Nanobody variants against a Gallibacterium anatis DUF1456 protein

The target is the DUF1456 domain-containing protein of Gallibacterium anatis: MSYKKTKNEIFGSLLFLTDIVYNEEILIDLLHQAGYENITKSKIRNWRKKDSGSFVPDFVLEVLLTFLFNLKKKNREKFSVLEVSEKSLD

The starting nanobody, numbered sequentially along its chain, is: EVQLVESGGGVVQPGGSLRLSCAASGFTISSYAMYWYRQAAGIERELIATITRLGYIWYVDSVKGRFTISRDNSENTMYLQMNSLRAEDTGLYYCARAVSPSSYDGYWGQGTLVTVSS

The two are predicted to dock like this:
Amino acid sequence: MSYKKTKNEIFGSLLFLTDIVYNEEILIDLLHQAGYENITKSKIRNWRKKDSGSFVPDFVLEVLLTFLFNLKKKNREKFSVLEVSEKSLD
Amino acid sequence: EVQLVESGGGVVQPGGSLRLSCAASGFTISSYAMYWYRQAAGIERELIATITRLGYIWYVDSVKGRFTISRDNSENTMYLQMNSLRAEDTGLYYCARAVSPSSYDGYWGQGTLVTVSS
């Protein structure tokens, strides 16, 4: 069992857990809201590669972790609201 | 097999409303991130709305406040309520689901046409 993952492997896992993997625009918006500009789709794609020679910056991981934590917190507290809204069309 | 069928498109006046439907079969809609895209003539397909497995909803700025994404798990159907429609909203609207977490390919419907004209 490995105790170590690369930053880019952690980045890929966070994109998967947040469902952002196909939507670089979402990540760019989150980073922009956090005050980080000039992140390109090309940079994001390179960070998704294990051996790209370009490592995801720590601040990107921090933004994604914060986002994931807030989603899970809201999901536990407001799950019934989302479920009721989705069922209201029934 | 996985299928997505869009409906609800049509011709509408500027300022009007339409509700698009995306009926899914072969999978449970709440188990995947779901997307709405649109494509105007001569332009690349544009991601306009997303609802994720954990319930995060995202809109592109050009539709924020006018469009509402939702899903009905009992009908296995996703919706896009489009209000205050503008000429620039004209295009072919697609719903989509990702094939897998590590794949850029997706399952797509055939699209439903929305025309906003006077």

All structures and effects on binding described here are computed predictions, not laboratory measurements.

1. Problem: The starting nanobody is our template. Its T52 in CDR2 touches target D19, and its Y104 in CDR3 hydrogen-bonds to target R48. What does T52H+Y104H do? Solution: Computed binding goes down, so the template stays. The variant cannot be placed reliably, and neither substitution can be blamed alone.

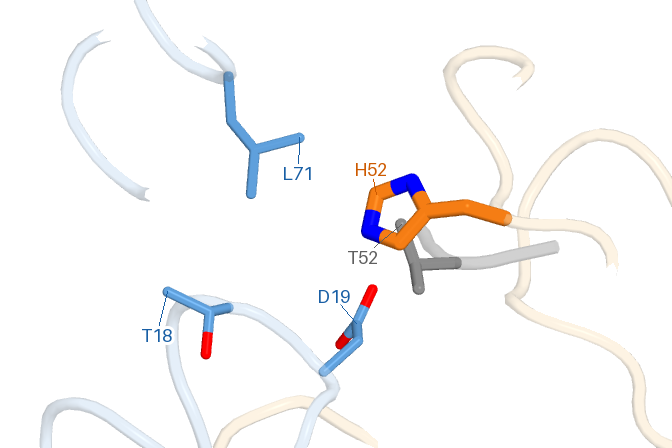
T52H is shown with the old side chain gray, the new one orange, and target T18, D19 and L71 blue. Throughout, dashed lines are the polar contacts of just the one model drawn; the text follows the consensus of the predictions, so the two can differ.

2. Problem: Binder A33 in CDR1 rests against target D19, and binder A98 in CDR3 against target Y22. How does A33P+A98G fare? Solution: The modelled interface improves greatly, and this variant becomes the template. P33 reaches both D19 and Y22, G98 makes no steady contact, and binder Y104 loses its bond to target R48. Proline may add packing and stiffen CDR1, but the two substitutions' effects are not separated.

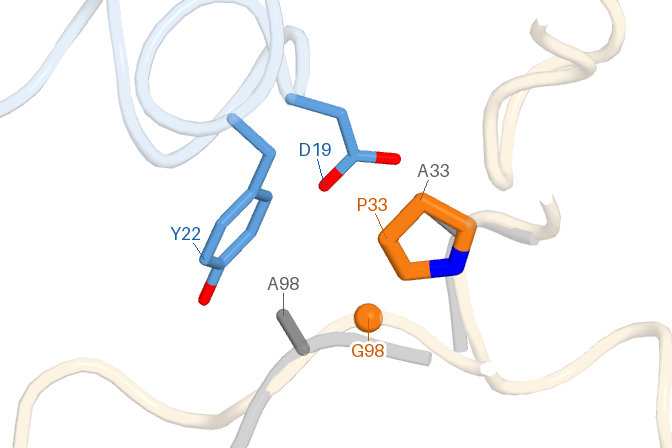
A33P+A98G is shown beside target D19 and Y22.

3. Problem: Binder P33 now meets target D19 and Y22. What happens with P33I? Solution: The variant is far inferior by the score. It has no dependable placement, perhaps because branched isoleucine cannot fit where the compact ring does.

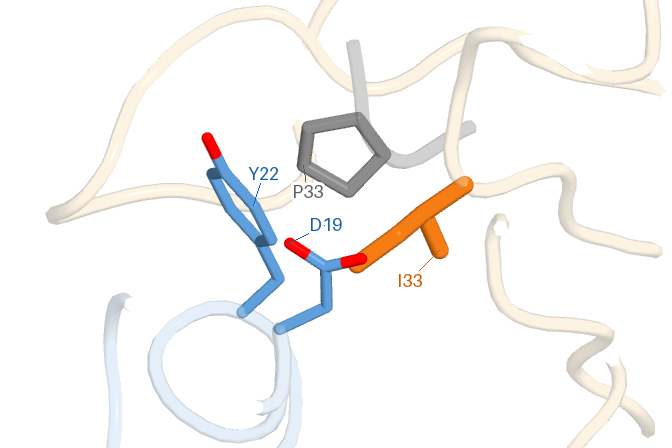
P33I is shown beside target D19 and Y22.

4. Problem: Binder T52 lies against target D19. What follows from T52E? Solution: Computed binding goes down sharply. The model settles on no arrangement, though repulsion between glutamate and the acidic D19 is a plausible cause.

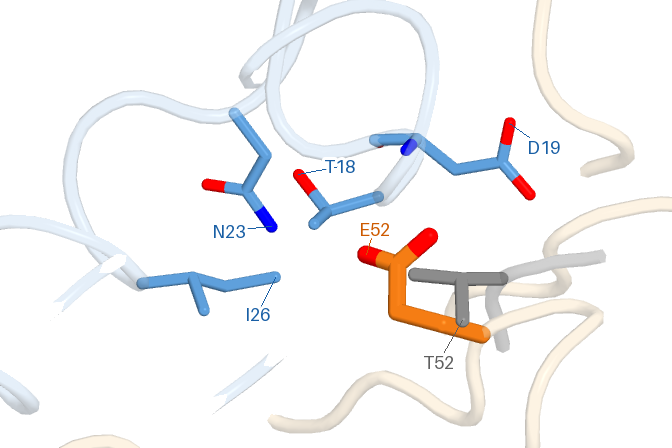
T52E appears with target T18, D19, N23 and I26.

5. Problem: At the same contact with target D19, T52S keeps the hydroxyl and removes a methyl group. What is the effect? Solution: The variant is much less likely to bind, by the model. Its position becomes uncertain, suggesting that threonine's branched shape matters for packing or loop conformation.

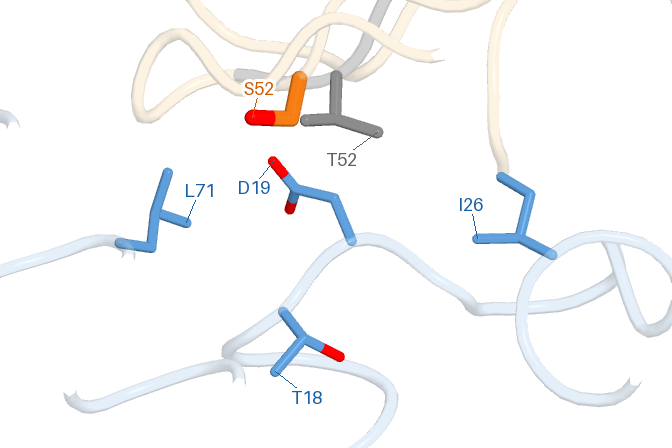
T52S appears with target T18, D19, I26 and L71.

6. Problem: Binder Y56 in CDR2 sits against the hydrophobic target residues I26, F67 and L71. How does Y56I compare? Solution: The modelled interface deteriorates badly. Isoleucine touches the same residues, but the nanobody shifts: its L47 leaves target N23, and its L54 leaves target L71 and N75. The aromatic ring probably sets a spacing that those contacts need.

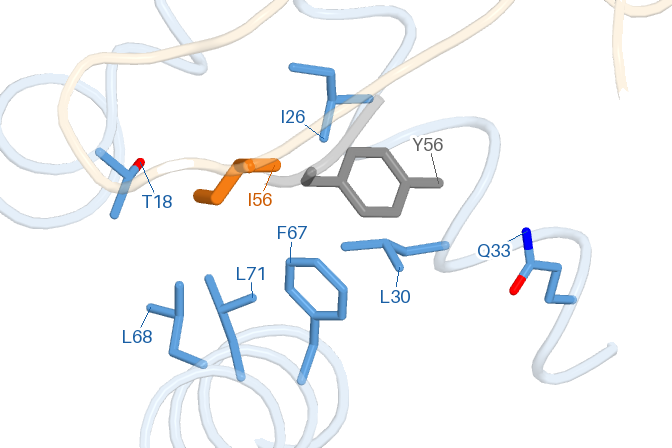
Y56I is drawn among target residues including I26, F67 and L71.

7. Problem: Binder T52 touches target D19. Its CDR2 neighbor R53 holds D19 through packing, a salt bridge and a backbone hydrogen bond, and also bonds to the backbone of target F16. What about T52L+R53Y? Solution: The pair is computed to be highly unfavorable. No reliable complex emerges. Losing the positive charge may contribute, as may the bulkier leucine.

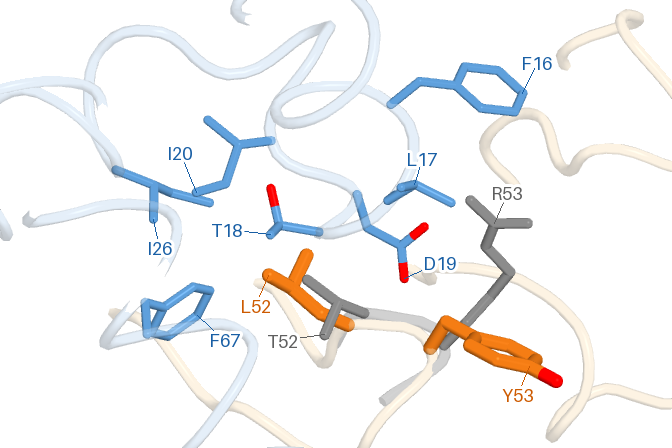
T52L+R53Y is drawn among target residues including F16, D19 and I26.

8. Problem: Binder L54 in CDR2 leans on target L71, while its backbone hydrogen-bonds to target N75. Where does L54A lead? Solution: Computed binding goes down steeply. The binding geometry is unresolved, but alanine is probably too short to preserve the hydrophobic contact.

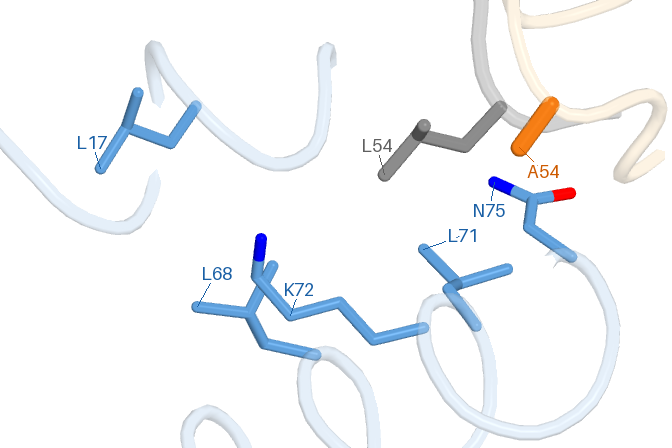
L54A is shown near target L17, L68, L71, K72 and N75.

9. Problem: P33R puts a positive charge where the binder's proline meets target D19 and Y22. What results? Solution: By the model, this variant is far less likely to bind. It takes up no clear position, suggesting that fit at this site matters more than a charge opposite to that of D19.

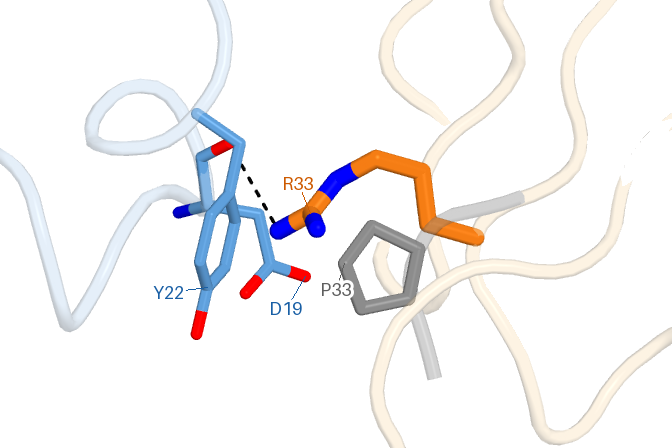
P33R appears beside target D19 and Y22.

10. Problem: Binder Y35 in CDR1 lies against target Y22. How does Y35Q turn out? Solution: The modelled interface improves, and Q35 joins the template. Glutamine hydrogen-bonds to the backbone of Y22, an interaction that apparently suits this spot better than the ring's packing.

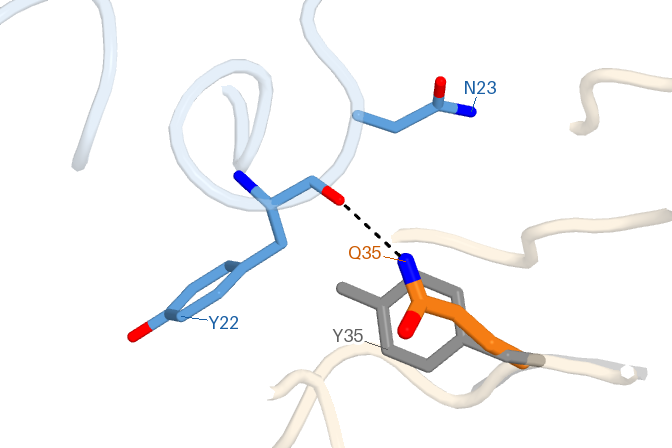
Y35Q appears beside target Y22 and N23.

11. Problem: With Q35 in place, binder T52 still touches target D19. What does T52E do on this template? Solution: It is again far inferior by the score. This time the glutamate can be located, touching target D19 and I26. Its negative charge sits close to that of D19, which supports repulsion as a cause.

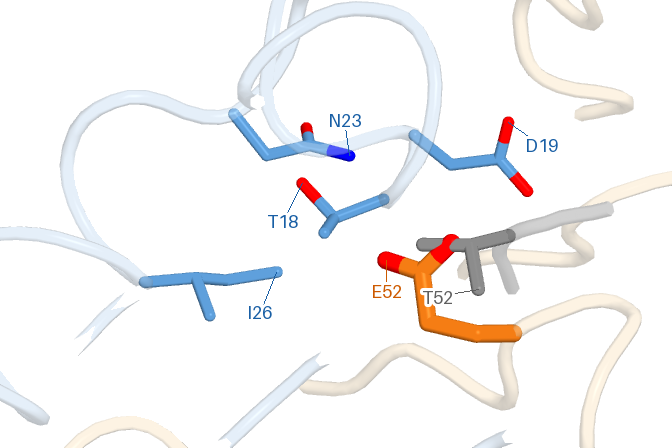
T52E is drawn with target T18, D19, N23 and I26.

12. Problem: Binder P33 contacts target D19 and Y22, while binder G98 only grazes Y22. What comes of P33W+G98E? Solution: The modelled interface deteriorates severely. No trustworthy placement remains, and either larger side chain might crowd the area around Y22.

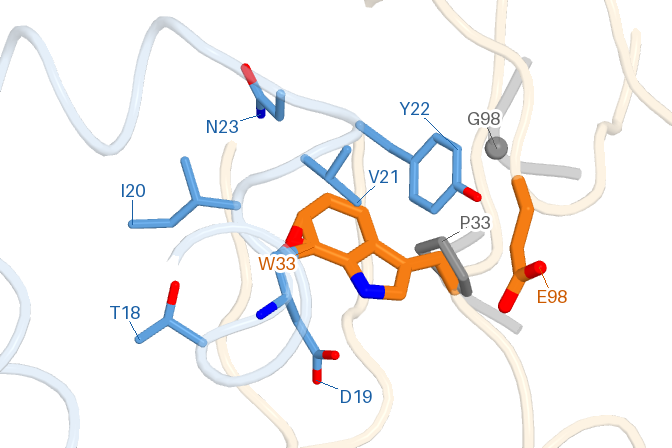
P33W+G98E is shown along target residues T18 to N23.

13. Problem: Binder W58 in CDR2 covers target N23, E25 and I26 and hydrogen-bonds to target D29. How does W58G fare? Solution: It is computed to be strongly unfavorable. The model cannot position the variant with confidence, presumably because glycine supplies neither the broad ring surface nor its hydrogen-bond donor.

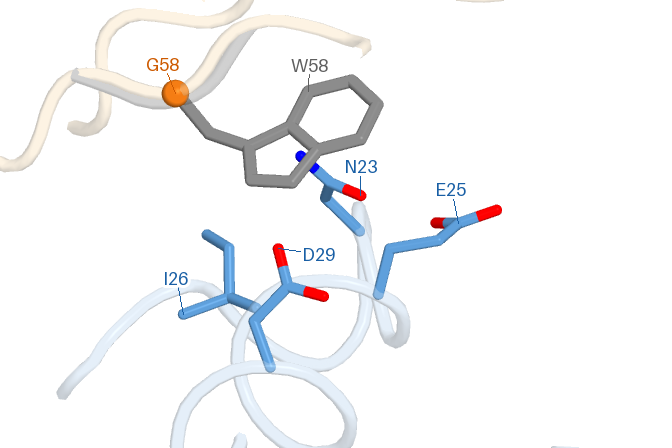
W58G is overlaid on the template's pose beside target N23, E25, I26 and D29.

14. Problem: T52N replaces the binder's threonine next to target D19 with a neutral amide. Which way does the prediction move? Solution: Computed binding goes down a long way. The complex is poorly defined, and as with serine, polarity without threonine's shape seems insufficient.

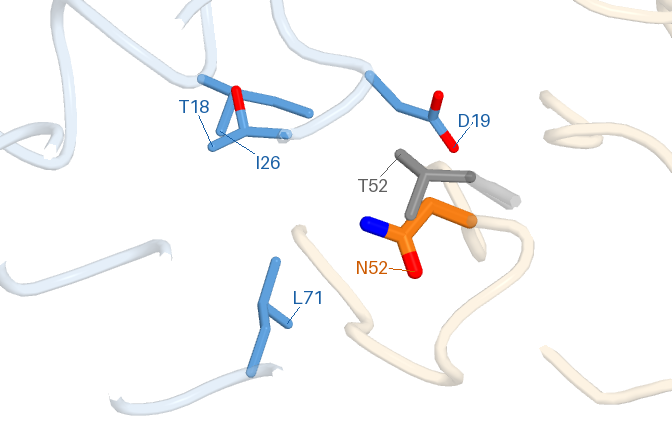
T52N appears with target T18, D19, I26 and L71.

15. Problem: Binder R53 pairs with target D19 and bonds to the backbone of target F16. What is the effect of R53G? Solution: The model makes this variant much less likely to bind. No stable placement is found. Glycine removes the side chain behind those interactions and may also loosen CDR2.

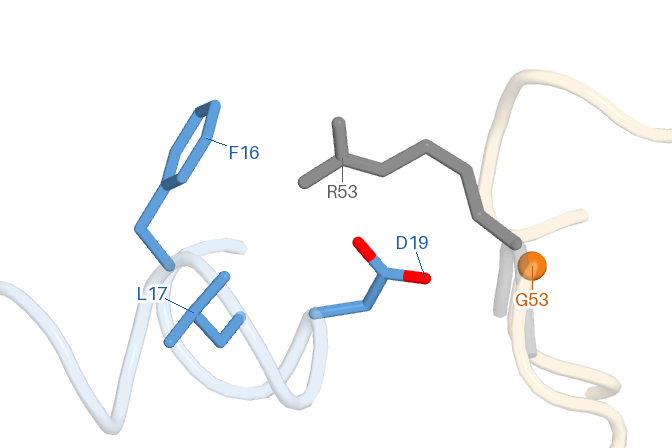
R53G is shown near target F16, L17 and D19.

16. Problem: Binder Q35 bonds to the backbone of target Y22, and binder R53 engages target F16 and D19. How does Q35I+R53K compare? Solution: The variant is inferior by the score. I35 only brushes Y22, while K53 keeps the D19 interactions, including the salt bridge, but lacks the bond to F16. Either missing hydrogen bond could account for the decline.

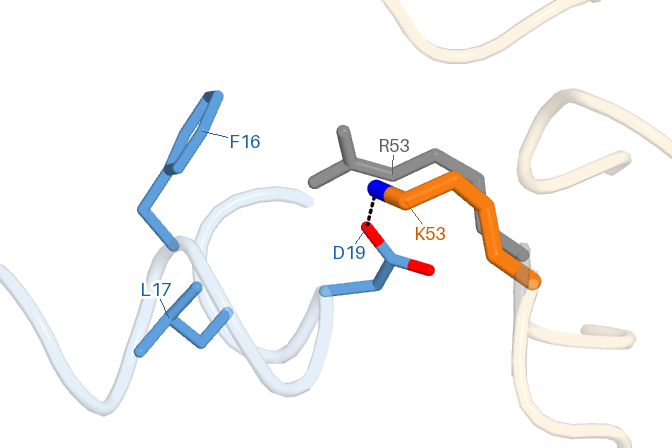
R53K is shown near target F16, L17 and D19.

17. Problem: Binder G98 in CDR3 makes marginal contact with target Y22. What does G98P do? Solution: Computed binding goes up, and P98 enters the template. Proline rests against Y22, and binder P101 gains a contact with target V21. The ring likely fills space while restraining the loop.

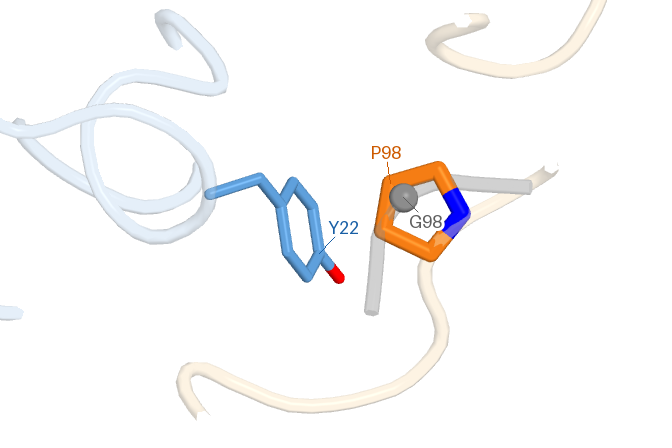
G98P is drawn beside target Y22.

18. Problem: Binder G106 in CDR3 has no consistent contact with the target. What follows from G106F? Solution: The modelled interface deteriorates greatly. F106 reaches target Y22, and binder Y104 gains hydrogen bonds to target E24 and R48. However, binder Q35 loses its bond to Y22, and binder T50 and W58 lose their hold on target N23. The added ring seems to displace more valuable contacts than it creates.

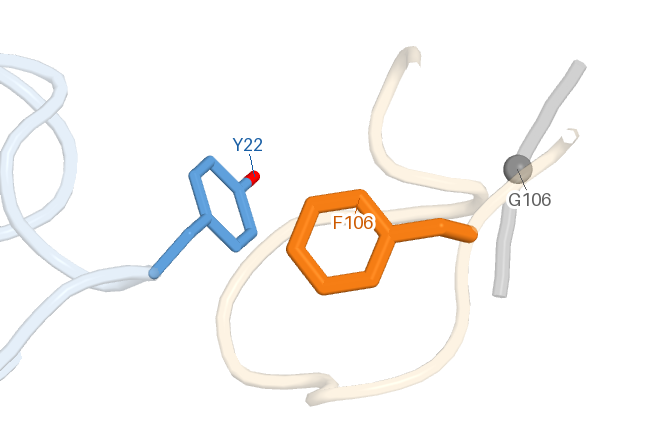
G106F is drawn beside target Y22.

19. Problem: Binder L54 touches target L71 and bonds through its backbone to target N75. What happens with L54R? Solution: The substitution is computed to be very unfavorable. Arginine merely skims target L17, L68, L71 and N75, and its charge is probably a poor match for this leucine-rich patch.

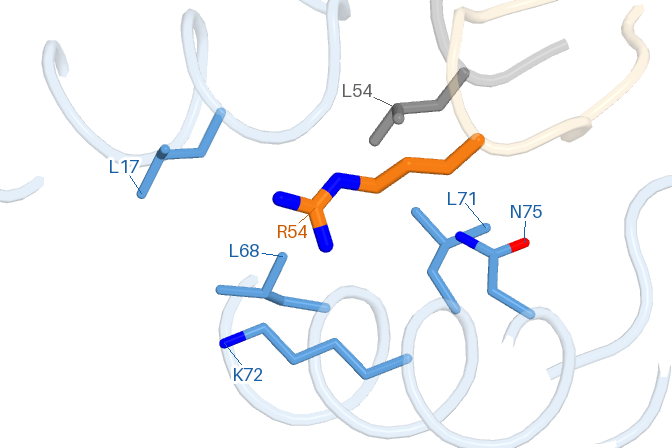
L54R appears with target L17, L68, L71, K72 and N75.

The best design overall is variant 17, which carries A33P+Y35Q+A98P relative to the start. It is far superior to the start by the score, and its interface is predicted with confidence.

Its sequence is: EVQLVESGGGVVQPGGSLRLSCAASGFTISSYPMQWYRQAAGIERELIATITRLGYIWYVDSVKGRFTISRDNSENTMYLQMNSLRAEDTGLYYCARPVSPSSYDGYWGQGTLVTVSS

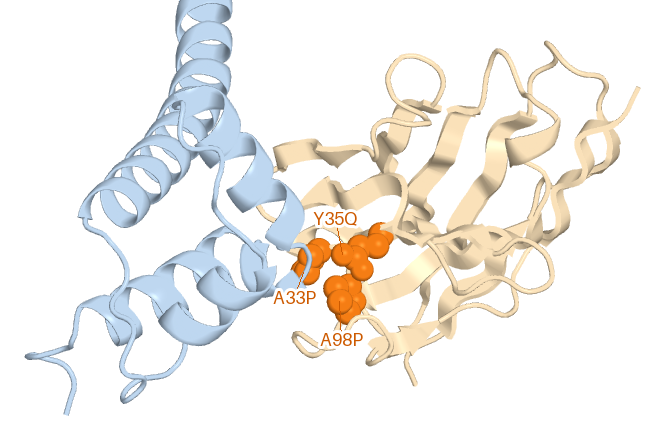
The final complex shows the target in pale blue and the binder in pale orange, with the side chains from A33P+Y35Q+A98P as orange spheres.

What does this target want from a binder? The predictions favor an interface carried largely by CDR2. At target D19, they favor the small, branched T52 beside R53, which supplies both a salt bridge and a hydrogen bond to the backbone of target F16. Across target I26, F67 and L71, they favor the binder's hydrophobic L54 and aromatic Y56, with the broad ring of W58 spanning target N23, E25 and I26 and bonding to D29. Binder T50 and framework residue L47 add contacts with target N23.

Around target Y22, the predictions favor compact prolines at binder positions 33 and 98 and a glutamine at 35 that can hydrogen-bond to the target backbone. In the binder, they disfavor larger side chains at 33, an acid or any other tested replacement at 52, loss of arginine at 53, a short or positively charged residue at 54, and removal of the rings at 56 and 58. They also disfavor phenylalanine at 106, where new contacts come at the expense of existing ones.